The starting design is a 64-residue minibinder directed at the ElaA protein of Gammaproteobacteria.

Target sequence: MMTWQDLHHSELTVPQLYALLKLRSEVFVVEQQCVYQDVDGDDLVGENRHLLGWRDGELVAYARILKSEEEFAPVVIGRVIVSPPPAVRSSAIS

Starting design: NIFADELLKLFKKNGIKRVKLTGVKASKKHVVIPDFEIYEKNPDKVIEVLKKEMDKVYEELKNQ

Here is the predicted structure of the unmutated complex.
Amino acid sequence: MMTWQDLHHSELTVPQLYALLKLRSEVFVVEQQCVYQDVDGDDLVGENRHLLGWRDGELVAYARILKSEEEFAPVVIGRVIVSPPPAVRSSAIS
Amino acid sequence: NIFADELLKLFKKNGIKRVKLTGVKASKKHVVIPDFEIYEKNPDKVIEVLKKEMDKVYEELKNQ
């Protein structure tokens, strides 16, 4: 079962921010092979929040929660990722 | 995207009607769910359901 954190952007530590950006760039830029500005300026502003899912000290699930101050504007959930668990074979390699 | 379809079914089961998916994404190794907009009065309920689905997806990947 995951340990969840739902953090206002101002509550992020540097290691948490680095971990989420590493995961997002791995998926949306490298894996998808897409020239895409993943770090788009919306991560550390306003009332935006970050949803971090941890297993065994690893970030394995993520979503970004964009909250507008505009009345009746929707909350936008984006950058939604679930990682596979680490392969047993890769841990045994050398 | 079968995970997006499963999430929408779970929203319906929990009485969550005012959500809108935007975009379509595919990924090779990781599971990615398209962006969605929450128009519900209580977005925290939608986020709770999302977290449960993501935990379930992780367990499915683990058991493959």

The binder's third strand pairs with the target backbone, joining binder V31, I33, F36 and I38 to target V82, V80, I77 and V75, respectively. Its second helix lies across target W4, L51, V60 and V82. All structures are modelled, so every binding effect is a prediction rather than a measurement. Each trial makes replacements in the parent, the best binder design so far.

## Trial 1

The variant with K to R at position 29, I to V at 33 and D to N at 35 is modelled as a weaker binder. Binder R29 trades a backbone hydrogen bond to target E31 for a salt bridge. The other replacements keep their contacts, leaving the cause unclear.

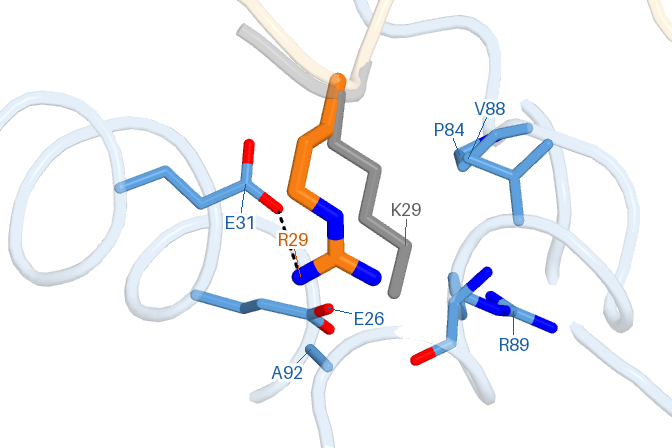
K to R at position 29 near target E31 and R89, with the old side chain gray, the new one orange and target residues blue. In every panel, a dashed line is a polar contact in that particular model; the description keeps to bonds found in a majority of the models.

## Trial 2

Changing D to I at position 35, L to N at 50 and E to Y at 59 is predicted to hurt binding severely. The binder can no longer be placed reliably. Putting polar asparagine near target A63, I77 and V80 may contribute, as may removing the charge paired with target R55.

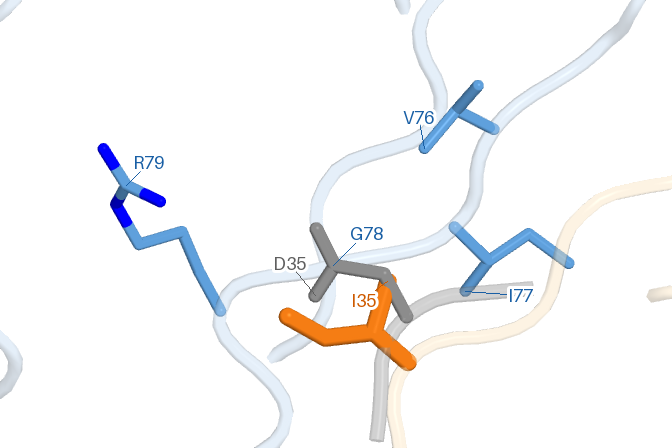
D to I at position 35, near target V76 and G78.

## Trial 3

Replacement of K to V at position 29 and Y to W at 58 is expected to be detrimental to binding. Binder V29 reaches target P84, R89 and A92, and binder W58 adds a hydrogen bond to the target S83 backbone. These gains do not explain the decline.

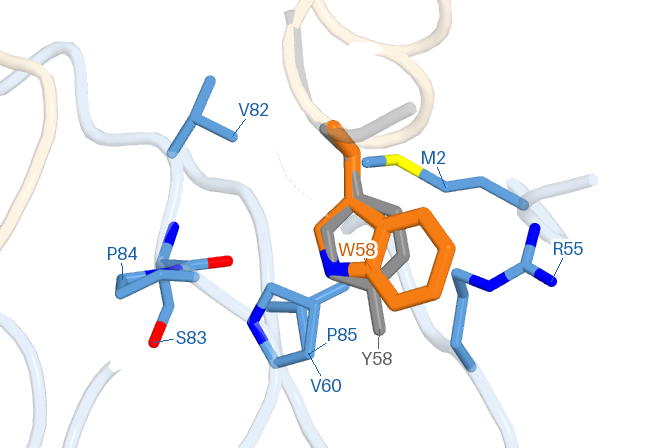
Y to W at position 58, near target M2, V60 and S83.

## Trial 4

With D to E at position 35 and I to F at 38, modelled binding is about the same, so the parent stays. Binder F38 preserves the strand pairing and contact with target V75 and I77, suggesting room for a larger hydrophobic group.

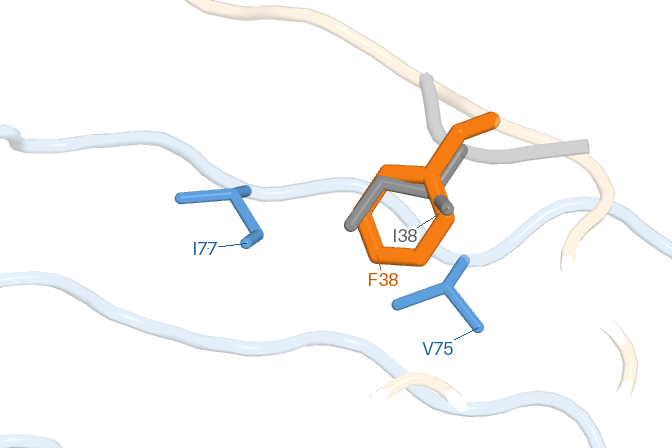
I to F at position 38, beside target V75 and I77.

## Trial 5

Changing K to R at position 29 and L to A at 61 is predicted to hurt binding. The arginine leaves target E31 for a salt bridge with target E26, and binder H30 loses its backbone hydrogen bond to target E31. The alanine still meets target P84, though it offers less nonpolar surface.

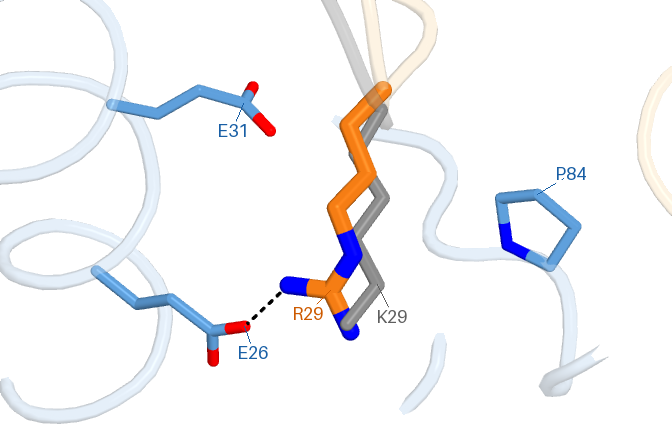
K to R at position 29, near target E26 and E31.

## Trial 6

Together, K to Y at position 28, H to R at 30 and L to I at 61 are expected to be detrimental. Binder R30 forms salt bridges with target E26 and E31, but the backbone hydrogen bonds to the latter disappear. Charge pairing may be a poor substitute for that close fit.

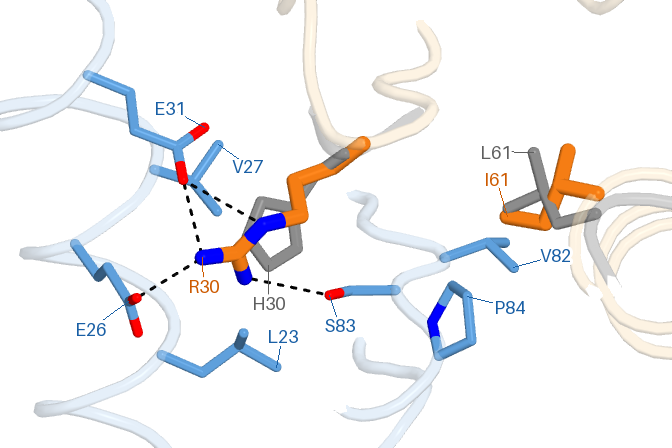
H to R at position 30 and L to I at 61, with target E26, E31 and P84.

## Trial 7

The variant with K to P at position 25, Y to W at 58 and K to E at 62 is a weaker binder in the model. Binder E62 removes a like charge near target R55, but binder K29 and H30 lose their backbone hydrogen bonds to target E31, which may outweigh that relief.

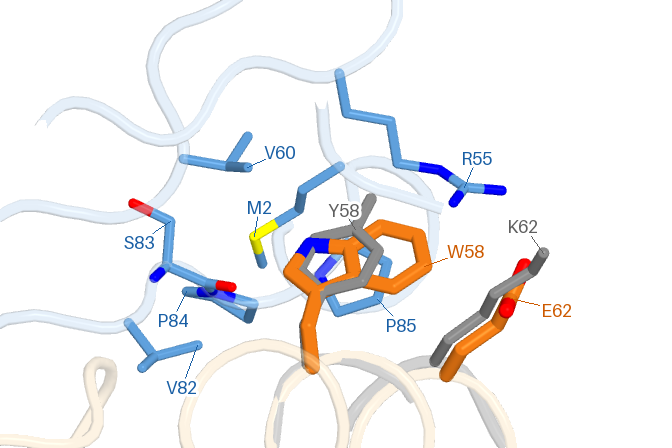
Y to W at position 58 and K to E at 62, near target R55, S83 and P85.

## Trial 8

Changing H to Q at position 30, P to E at 34 and P to V at 43 is predicted to help binding, and this variant becomes the parent. Binder Q30 keeps a hydrogen bond to target E31 and adds others to target Q32 and S83. Binder E34 pairs with the target R79 backbone, plausibly because removing proline frees the strand, while binder V43 retains contact with target V75. No replacement can be credited alone.

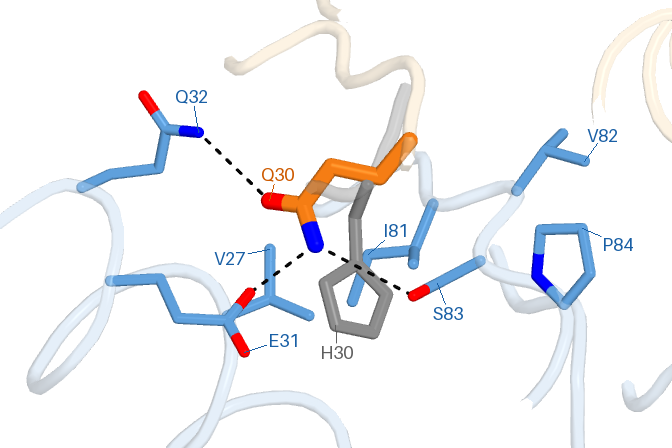
H to Q at position 30, with target E31, Q32 and S83.

## Trial 9

The pair D to G at position 35 and F to A at 36 is expected to benefit binding and is carried forward. Close contacts from these positions to target V76 and I77 fade, while binder A36 keeps the backbone pairing. Binder I47 now reaches target L51, so smaller strand residues may let the helix settle differently.

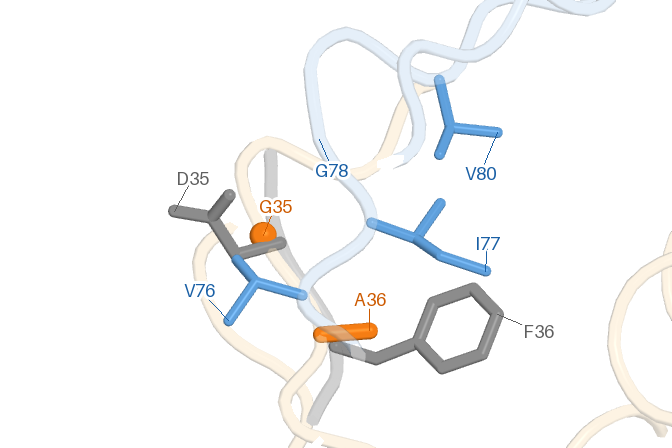
D to G at position 35 and F to A at 36, beside target V76, I77 and G78.

## Trial 10

With V to I at position 43, D to E at 55 and V to S at 57, modelled binding is weaker. The isoleucine shifts contact from target K67 to V75, and the glutamate keeps the hydrogen bond to target W4. Small, polar serine only grazes target V82, a plausible cost.

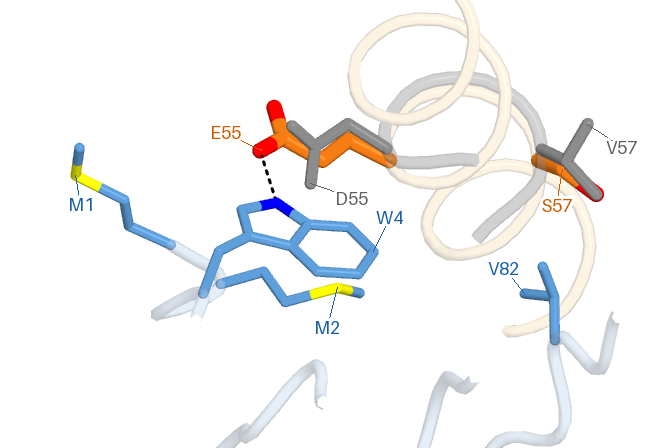
D to E at position 55 and V to S at 57, with target W4 and V82.

## Trial 11

Changing Q to H at position 30, Y to N at 39 and D to E at 55 is predicted to hurt binding greatly. The histidine lacks glutamine's hydrogen bonds to target Q32 and S83, and the asparagine largely gives up tyrosine's contact with target P74. Either loss could matter.

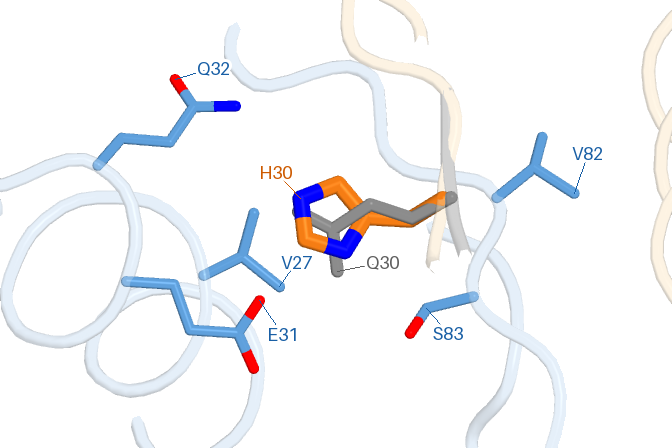
Q to H at position 30, near target E31, Q32 and S83.

## Trial 12

Together, V to I at position 43, K to E at 52 and E to F at 53 are expected to be beneficial, giving a new parent. The longer binder I43 touches target I65 as well as K67, and binder L50 gains target L51. Positions 52 and 53 make no lasting target contact but may act indirectly, since the same isoleucine accompanies a decline in trial 10.

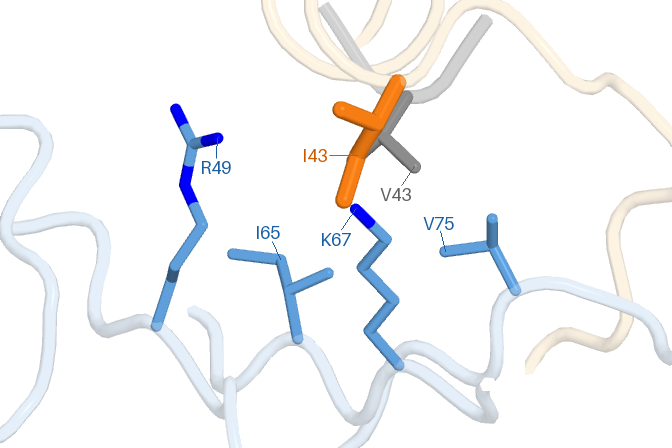
V to I at position 43, near target I65 and K67.

## Trial 13

The variant with K to G at position 51, V to A at 57 and Y to Q at 58 is modelled as a weaker binder. Glycine nearly abandons target W4 and L51 and may loosen the helix. Binder Q58 gains hydrogen bonds to target R55 and S83 but loses the ring's contact with target V60.

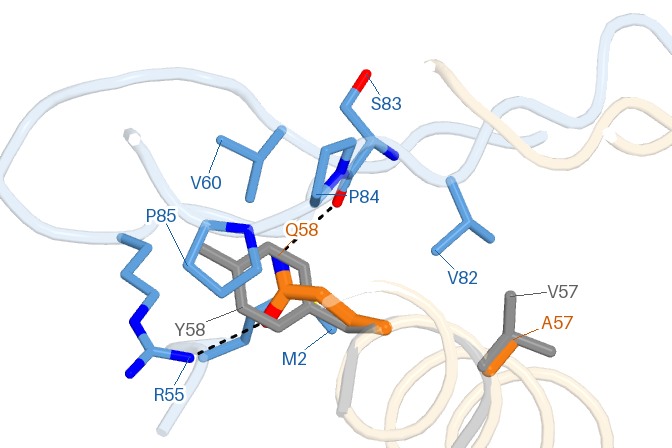
V to A at position 57 and Y to Q at 58, with target R55, V60 and V82.

## Trial 14

Changing K to T at position 29, I to N at 33 and A to F at 36 is predicted to hurt binding sharply. Backbone pairing with target V80 and V82 is lost. Polar asparagine probably suits target V80 poorly, and the restored phenylalanine may also disturb the fit.

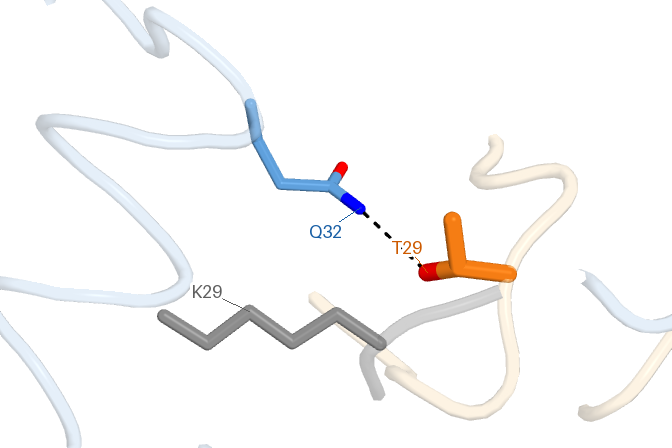
K to T at position 29 near target Q32, with the old binder laid onto the new pose.

## Trial 15

The combination of K to G at position 29, L to Y at 50 and D to E at 55 is expected to be detrimental. Binder Y50 exchanges target L51 for V80, while binder M54 loses target Y62 and V80. The bulky ring may displace the methionine, offsetting the glutamate's new contacts with target M1 and M2.

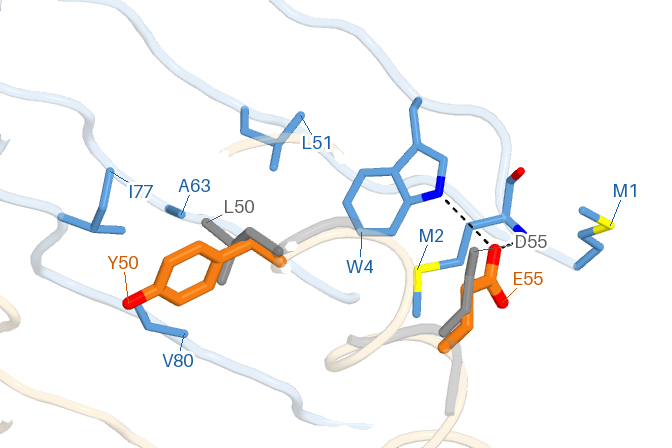
L to Y at position 50 and D to E at 55, with target M2, W4, I77 and V80.

## Trial 16

With E to A at position 34 and E to D at 37, modelled binding is essentially unchanged, and the parent stays. Binder A34 pairs with the target R79 backbone and binder D37 still meets target P74, so neither glutamate appears essential.

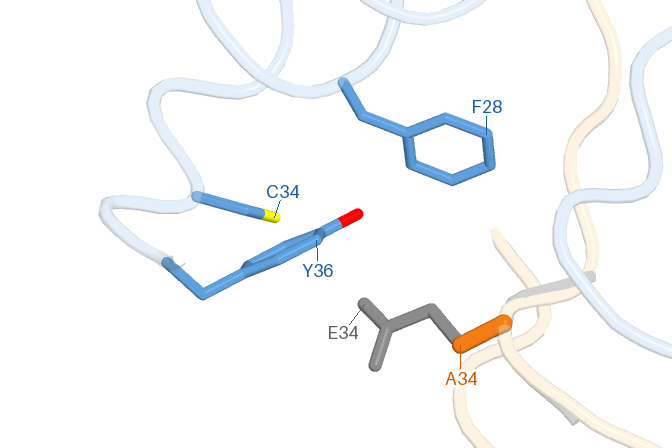
E to A at position 34, near target F28, C34 and Y36.

## Trial 17

Changing E to L at position 37 and D to E at 44 is predicted to matter little and is not carried forward. The leucine adds contact with target V76. Binder E44 loses both a salt bridge to target R49 and an unfavorable approach to target D6, effects that may cancel.

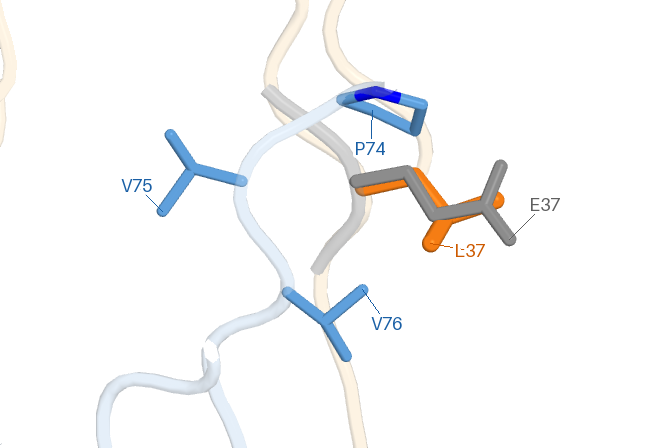
E to L at position 37, beside target P74 and V76.

## What the target favors

The best design comes from trial 12 and also carries the replacements of trials 8 and 9. It is predicted to bind far better than the start, with a confidently modelled interface.

Final design: NIFADELLKLFKKNGIKRVKLTGVKASKKQVVIEGAEIYEKNIDKVIEVLKEFMDKVYEELKNQ

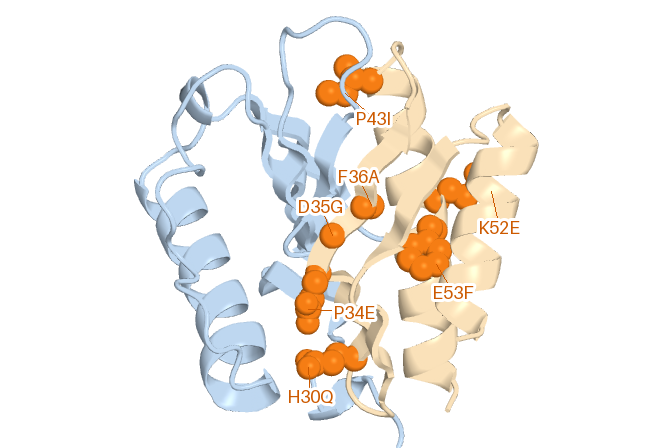
The final complex, with the target pale blue, the binder pale orange and side chains that differ from the start as orange spheres.

The predictions favor a binder strand paired through positions 31, 33, 36 and 38 with target V82, V80, I77 and V75. They lean toward hydrogen-bonding glutamine at 30, hydrophobic residues at 33 and 38, no proline at 34, small residues at 35 and 36, and tyrosine at 39 against target P74. Position 37 is tolerant.

On the binder helix, they favor nonpolar side chains at 43, 47, 50, 54, 57 and 61, lysine at 51 and aspartate at 55 against target W4, and tyrosine at 58. They disfavor polar residues at 33, 50 or 57, a bulky ring at 50, glycine at 51, and arginine at 29 or 30 despite its salt bridges. Because every trial combines replacements, each of these preferences remains an inference.